Fitting a nanobody to integration host factor subunit beta

A protein surface that mixes positive charges with exposed hydrocarbon poses a double problem: a binder must cover the nonpolar groups while leaving the charged ones either paired or in water. Integration host factor subunit beta, part of a bacterial DNA-bending protein, presents such a surface, with lysines and arginines scattered among isoleucines, leucines and prolines.

The target sequence is: MKKSDFIDSLSNNLNNYSEIDISISADLIQKAIIDSLKKRHRIEIRGFGTFCIRDRKSIRARNPKSGESIELPKRSIPYFRASKLLKQRIN

The starting nanobody is: QLQLVETGGGLVKPGGSLRLSCVVSGFNILLLALAWVRQAPGKELEWVSSIIPLLDETYYEDSVKGRFTISTDNAKNTLYLQMSSLKPEDTAVYYCAREEYTDDGGIDLHWGQGTQVTVSS

The two are predicted to dock like this:
């Protein structure tokens, strides 16, 4: 068996695992974020953003299209703030 | 893009039940703050119920406590409002709403087209 045949076999198998690993890794990352937020932990991902739970007082929220507004009660909410780097990449 | 589509409205007699559905696309509902709001004819918008699916926390306006149940089915990315013991005063267009934080610390609400609920003899 030539070295190139061995490398080709590994590359094909690794390519399949790379695609599966990327999909599984994205799901695992989302699950980890969700699980941490359920414990009310703050999650900071450099270059991406911050996830946390914030306790919010009663506030008047608006529909920006219609201009209509409504009073929302006090509640705890999940909150995401994008990093400066991520905002630049989206724009 | 976030989309909210409400269904399940209809005509029902007092004391009856309905379940409203809101299919959410574009976001995982576990990371959202969701609400039902309603508007009766000739009246201002009224907050009905809120859910924070991540924390399994629910909130109800006083007049619907014990009669309405807000819930989600995460696998279907769908928000529900189970309404029971319906009264004529519950007649309204019901909207599924998502809270969005603005950079200035405010909250914008986005809701769909709504679904009509009519409670009448």
């Amino acid at each position: 068996m030539k070295k190139s045949d061995f490398i080709d076999s590994l590359s094909n198998n690794l390519n399949n695992y790379s695609e599966i690993d990327i999909s599984i890794s994205a799901d695992l990352i989302q699950k980890a974020i969700i699980d941490s937020l359920k414990k009310r932990h703050r999650i900071e991902i450099r270059g991406f953003g911050t996830f946390c739970i914030r306790d919010r007082k009663s506030i008047r929220a608006r529909n920006p299209k219609s201009g209509e507004s409504i009073e929302l009660p006090k509640r705890s909410i999940p909150y995401f703030r994008a990093s400066k780097l991520l905002k630049q990449r989206i724009n | 893009q976030l989309q909210l589509v409400e269904t399940g409205g209809g005509l029902v007699k007092p004391g009856g039940s309905l379940r409203l559905s809101c299919v959410v696309s574009g976001f995982n509902i576990l990371l959202l703050a969701l609400a039902w709001v309603r508007q009766a004819p000739g009246k201002e918008l009224e907050w009905v119920s809120s859910i924070i699916p991540l924390l399994d926390e629910t909130y109800y306006e006083d007049s619907v406590k014990g009669r309405f149940t807000i819930s989600t089915d995460n696998a279907k990315n769908t928000l529900y409002l189970q309404m029971s013991s319906l009264k004529p005063e519950d007649t309204a267009v019901y909207y599924c709403a998502r809270e969005e934080y603005t950079d200035d610390g405010g909250i914008d609400l986005h809701w769909g087209q709504g679904t009509q609920v009519t409670v009448s003899s």

All structures and outcomes here are computed predictions, and none has been tested by experiment. Residues are numbered sequentially along each chain, without an antibody numbering scheme, and belong to the binder unless identified as the target's.

In the starting model, the binding loop CDR1 meets the target's helical residues Gln30 and Ile34, while CDR2 reaches from that helix to the neighboring strands. CDR3 runs alongside the target from Arg56 to Pro64, and framework residues meet the returning stretch around target Ile70. Each design is compared with the parent sequence, meaning the best one so far, and only an improvement replaces it.

The first design carries D108V in CDR3, where Asp108 rests against target Pro64. If this mutation is made, the binder is predicted to bind about equally well, so the parent stays. Valine still meets the proline, although His110 no longer does. The contact apparently has no need of a negative charge.

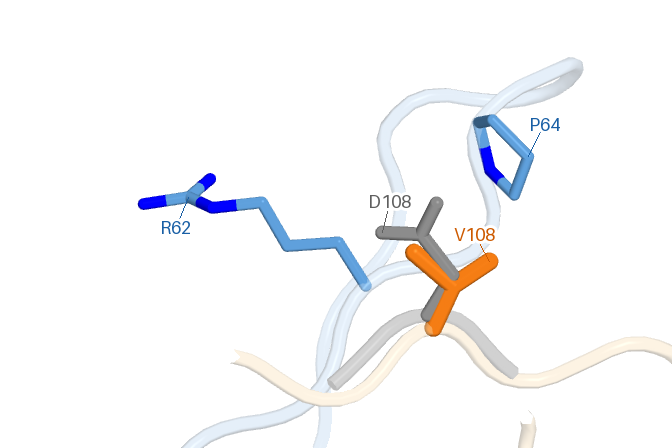
D108V beside target Arg62 and Pro64, with the old side chain in gray, the new one in orange and target residues in blue. In every panel, a dashed line is a polar contact in that particular model; a bond that most other predictions lack is treated as absent in the text.

L32V shortens a CDR1 leucine that only grazes target Pro78. Under this mutation, the predicted affinity hardly moves. The valine cannot be placed with confidence, so there are no new contacts to interpret.

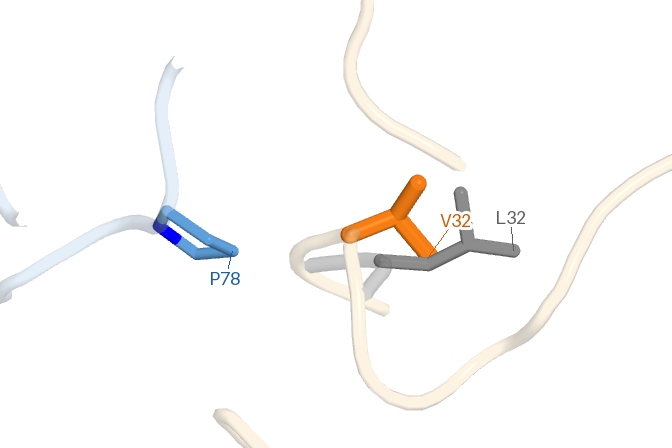
L32V shown with target Pro78.

G105K adds a long, cationic side chain to CDR3, where the backbone of Gly105 forms a hydrogen bond with target Arg56. Assessed by computation, this binder performs like the parent sequence. Its pose is uncertain, leaving open whether the hydrogen bond survives.

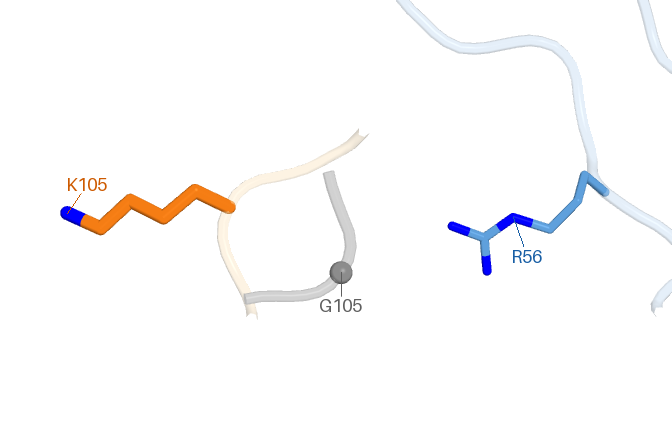
G105K near target Arg56, with the variant laid onto the earlier design's pose.

L32I+L54V changes both the leucine grazing target Pro78 and Leu54 of CDR2, which lies against the target helix at Ile34, Leu37 and Lys38. Against the parent sequence, the predicted result is better, and both mutations are carried forward. The new residues keep the same partners, and Leu55 gains a contact with target Arg40. The shorter valine may let CDR2 settle closer, but neither mutation can be credited alone.

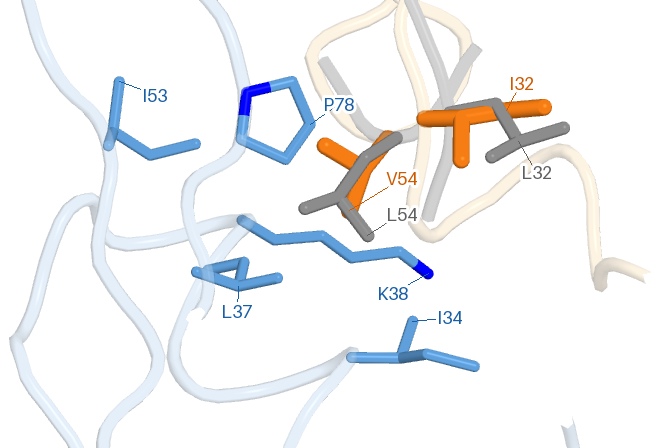
L32I+L54V among target Ile34, Leu37, Lys38, Ile53 and Pro78.

V54Y puts an aromatic ring in place of the valine now facing target Ile34, Leu37 and Lys38. If it is made, the binder is expected to bind far worse, and valine stays. No reliable pose emerges. A plausible explanation is that a space suited to valine or leucine cannot hold tyrosine.

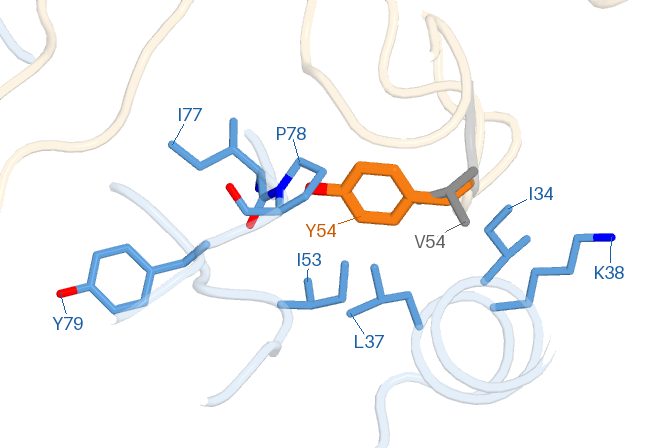
V54Y laid onto the earlier design's pose, with target residues including Ile34, Leu37, Lys38 and Ile53.

G26D introduces an acid into CDR1, where Gly26 makes only glancing contact with target Lys2. Under this mutation, the predicted affinity moves upward, and Asp26 joins the parent sequence. It lies against target Lys2 and forms a main-chain hydrogen bond with the backbone of target Lys3. A negative charge probably suits this lysine-rich end of the target, although no salt bridge is seen.

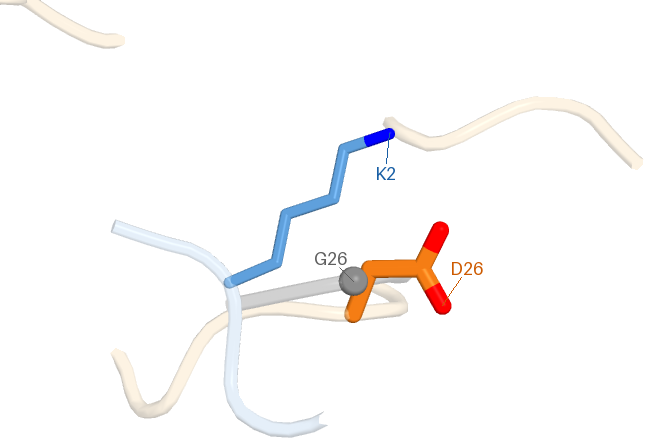
G26D beside target Lys2.

I52R replaces the CDR2 isoleucine that covers target Ser76 and Ile77. In the computed assessment, this design falls far below the parent and is set aside. The arginine has no dependable modelled position. Most likely a long, charged side chain is a poor substitute for compact hydrocarbon held against this strand.

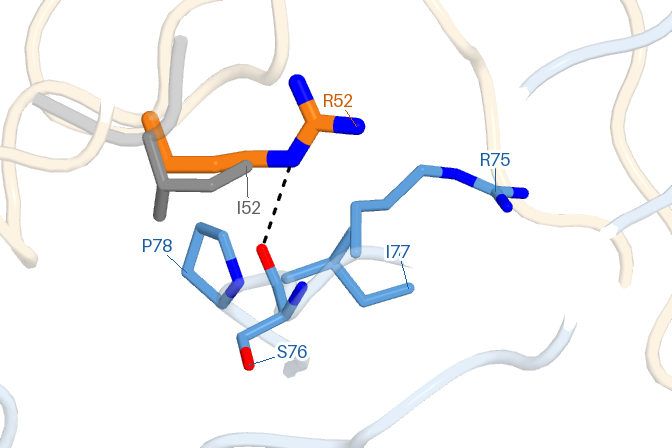
I52R with target Arg75, Ser76, Ile77 and Pro78.

L55K alters another CDR2 residue, the leucine touching target Arg40 and Ile53. Relative to the parent, predicted binding is far worse. The lysine contacts target Lys38 and Arg40 and forms a hydrogen bond to the backbone of the former, but it leaves target Ile53, while Phe27 loses target Met1. The new bond seems not to repay the lost nonpolar contact and the extra positive charge among basic neighbors.

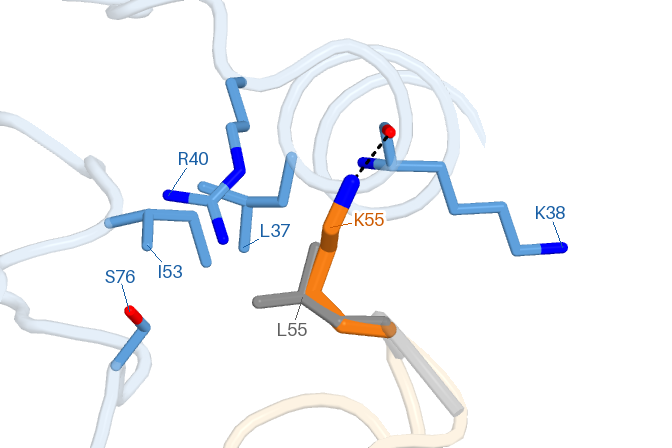
L55K with target Leu37, Lys38, Arg40, Ile53 and Ser76.

Y59N+G105L replaces Tyr59, which lies along target Arg75, and the glycine whose backbone bonds to target Arg56. If both mutations are made, the binder is predicted to bind far worse. Asn59 merely brushes target Lys74, and Leu105 finds no lasting partner. Since position 105 tolerates lysine, loss of the tyrosine ring is the likelier cause, though leucine could carry its own penalty.

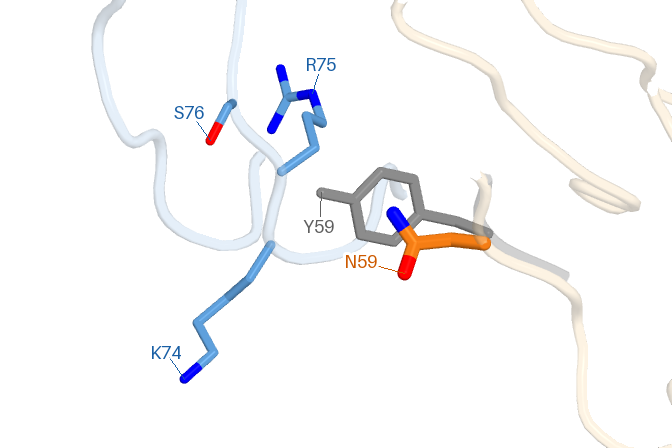
The Y59N mutation with target Lys74, Arg75 and Ser76.

G106Q gives a polar side chain to a CDR3 glycine that skims target Ile59. Under this mutation, the modelled affinity is essentially unchanged, and glycine is retained. Gln106 makes no persistent target contact, which suggests that it faces solvent. Ala33 loses target Ile77 and Trp47 loses target Leu72, without evident cost.

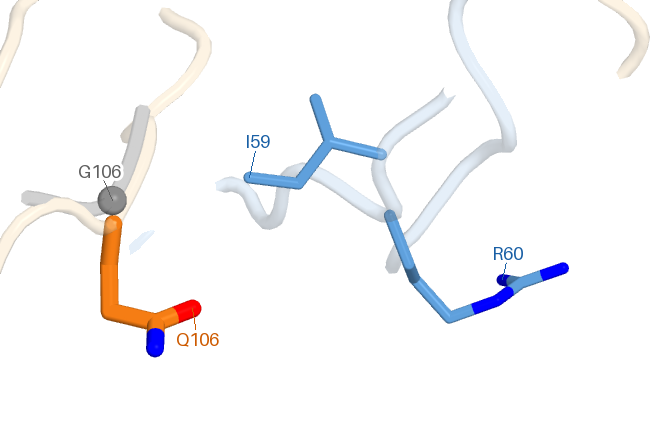
G106Q near target Ile59 and Arg60.

I32L+L55R restores leucine beside target Pro78 and replaces the leucine that meets target Arg40 and Ile53. On assessment, the design is predicted to underperform the parent. Leu32 remains marginal to the interface. Arg55 keeps target Ile53 and bonds to the backbone of target Lys38, but brings its charge close to target Arg40, whose salt bridge with Glu57 disappears. Repulsion is a reasonable explanation, though the change at position 32 may contribute.

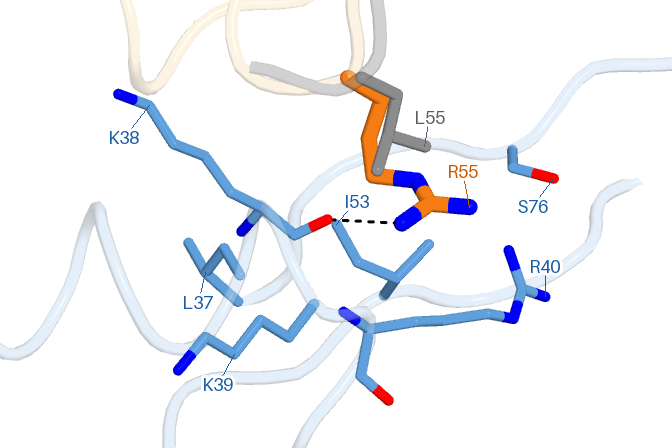
The L55R mutation with target residues including Lys38, Arg40 and Ile53.

I107F enlarges a CDR3 residue that touches target Ile59 and Ala61 and pairs its backbone with that of target Arg62. Compared with the parent, the computed outcome is far worse. Phenylalanine keeps the backbone bond and target Ile59, but exchanges target Ala61 for Arg56. The ring may be too bulky to sit where isoleucine does.

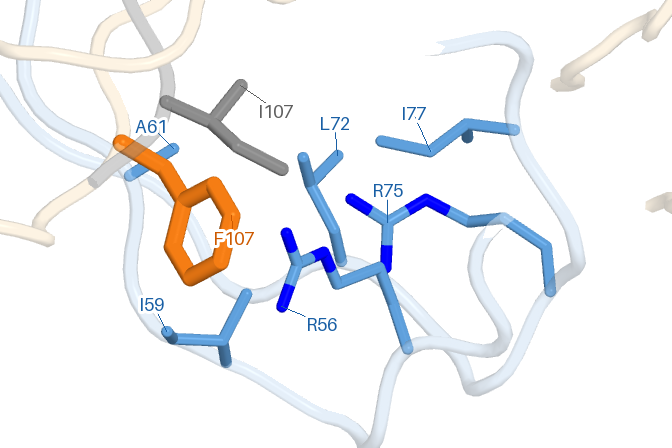
I107F among target Arg56, Ile59, Ala61, Leu72, Arg75 and Ile77.

I107L replaces the same isoleucine, over target Ile59 and Ala61, with its isomer. If this mutation is made, the binder is expected to bind about as well, and Ile107 stays. Leucine preserves those contacts and the backbone bond to target Arg62. Taken with the phenylalanine result, this suggests that a moderate aliphatic size matters more here than the position of the branch.

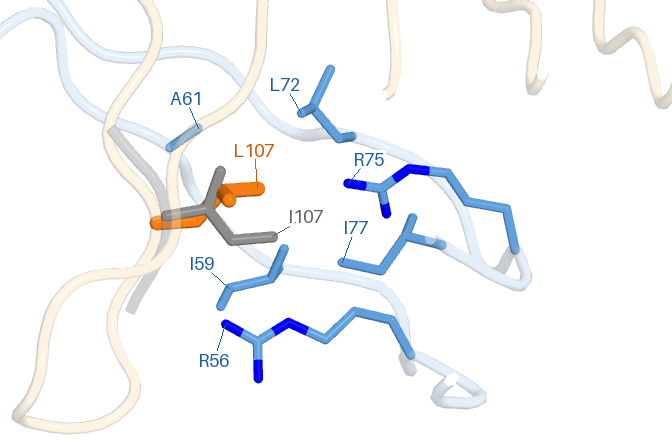
I107L among target Arg56, Ile59, Ala61, Leu72, Arg75 and Ile77.

L109V changes the other CDR3 residue whose main chain pairs with target Arg62. Under this mutation, the predicted affinity moves sharply downward. Valine touches target Ala61, but the backbone bond is gone. Despite some new contacts elsewhere, Ile107, Glu99 and Tyr59 lose their packing against target Ala61, Leu72 and Arg75, respectively. A shorter side chain branched next to the backbone may shift the seating of the whole loop.

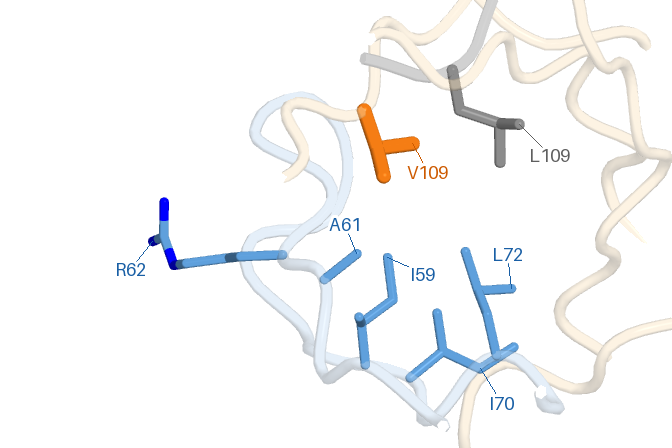
L109V with target Ile59, Ala61, Arg62, Ile70 and Leu72.

L30F substitutes a ring for the CDR1 leucine resting on target Ile34. Assessed in the model, this binder underperforms the parent. Phenylalanine reaches the same isoleucine and gains no new partner, while Ile52 loses target Ser76. The added bulk may nudge CDR2, but the contacts give no firm explanation.

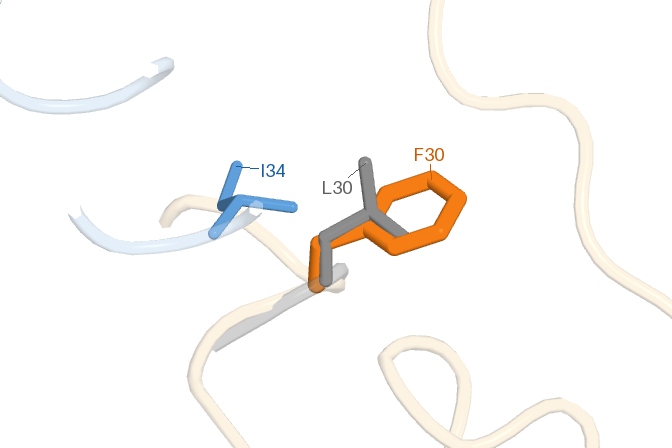
L30F beside target Ile34.

I32N+Y101F makes the residue near target Pro78 polar and removes the hydroxyl from Tyr101, which lies among target Arg56, Ile77 and Tyr79. Against the parent, predicted binding is worse. Both positions keep their partners, but Asp26 and Phe27 lose packing against the start of the target chain. Asparagine may unsettle CDR1, although the effects of the two mutations cannot be separated.

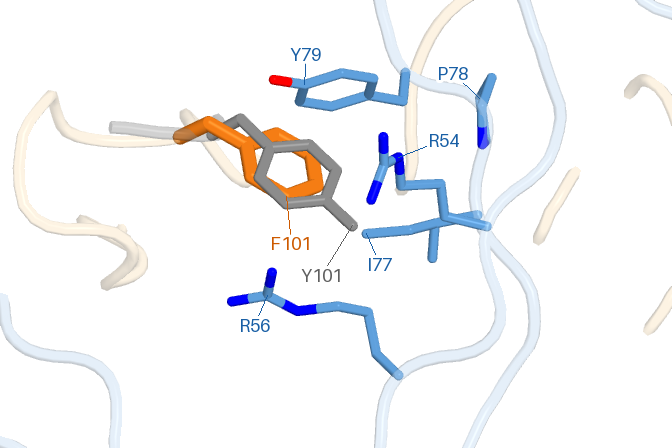
The Y101F mutation with target Arg54, Arg56, Ile77, Pro78 and Tyr79.

Y101L exchanges that same CDR3 tyrosine, against target Arg56, Ile77 and Tyr79, for an aliphatic residue. If it is made, the binder is predicted to bind better, and Leu101 enters the parent sequence. Leucine keeps those partners and adds target Arg54. Hydrogen bonds appear from Asp103 to target Tyr79 and from Tyr59 to the backbone of target Ser76, and Leu45 meets target Glu68. The smaller side chain plausibly lets the surrounding surfaces close together.

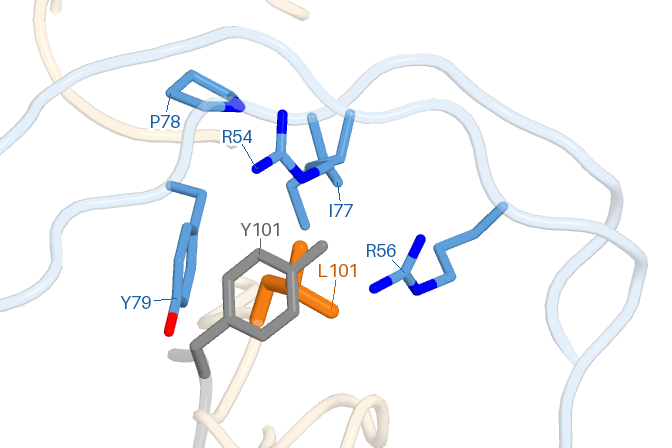
Y101L with target Arg54, Arg56, Ile77, Pro78 and Tyr79.

L55F replaces the leucine that now contacts target Lys38, Arg40 and Ile53. Under this mutation, the computed affinity drops steeply. The ring retains these partners, but Val54 loses target Ile34 and Tyr59 loses its bond to target Ser76. Nonpolar character alone seems insufficient at position 55, perhaps because a larger group displaces its CDR2 neighbors.

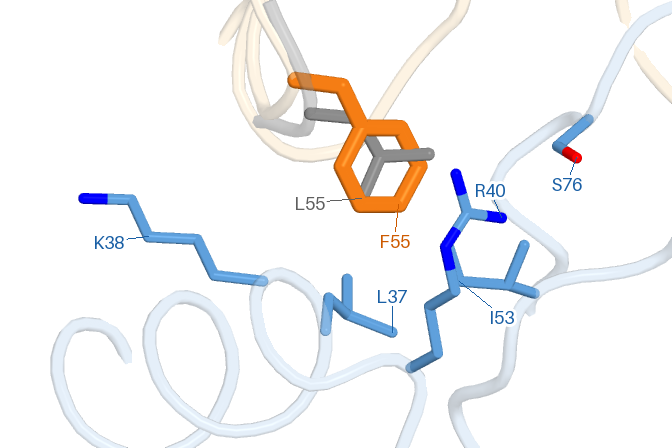
L55F with target Leu37, Lys38, Arg40, Ile53 and Ser76.

E99M removes the charge from Glu99 of CDR3, which touches target Leu72 and forms a salt bridge with target Arg75. Once assessed, the design is predicted to perform far below the parent. Methionine touches both residues but cannot form the ion pair, and the hydrogen bonds from Tyr59 to target Ser76 and Gly105 to target Arg56 also vanish. The arginine probably needs a countercharge when the binder covers it.

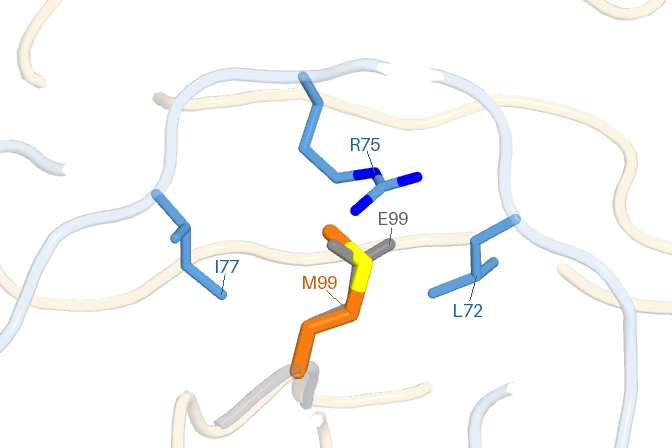
E99M with target Leu72, Arg75 and Ile77.

The best design overall is therefore G26D+L32I+L54V+Y101L. It is predicted to bind far better than the starting nanobody, and its interface is modelled with confidence.

Its sequence is: QLQLVETGGGLVKPGGSLRLSCVVSDFNILLIALAWVRQAPGKELEWVSSIIPVLDETYYEDSVKGRFTISTDNAKNTLYLQMSSLKPEDTAVYYCAREELTDDGGIDLHWGQGTQVTVSS

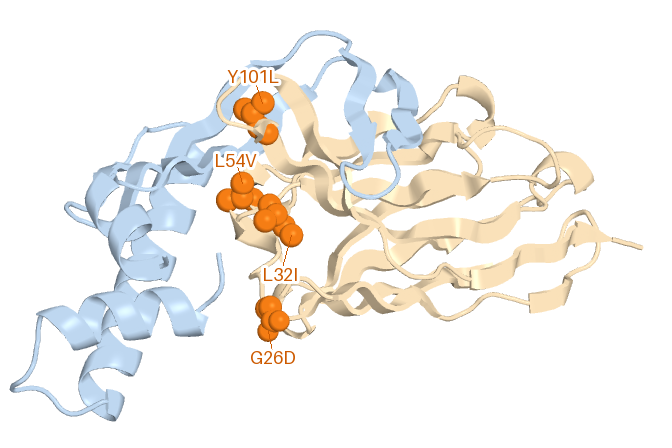
The whole final complex, with the target in pale blue, the binder in pale orange and the side chains changed by G26D+L32I+L54V+Y101L as orange spheres.

For this target, the predictions favor aliphatic side chains of moderate size on the nonpolar patches. Leu30 and Val54 cover the target helix around Ile34, Leu55 reaches target Ile53, and Ile52 and Leu101 lie along the target strand from Ser76 to Tyr79. Isoleucine or leucine at 107, together with Leu109, supports backbone pairing with target Arg62. Framework residues Val37, Leu45, Trp47 and Trp111 extend the modelled interface around target Glu68 to Pro73, although their preferences are untested.

Near the target's basic residues, the predictions favor keeping Glu99 opposite target Arg75, with Tyr59 alongside, and Glu57 opposite target Arg40. They also prefer aspartate to glycine at 26, though its direct contacts do not persist in the final model. Positions 105, 106 and 108 appear more permissive, each accepting a single substitution with little predicted effect. The changes to avoid, on these predictions, are aromatic rings at 30, 54, 55 and 107, positive charge at 52 and 55, shortening Leu109 to valine, and removing the acid at 99.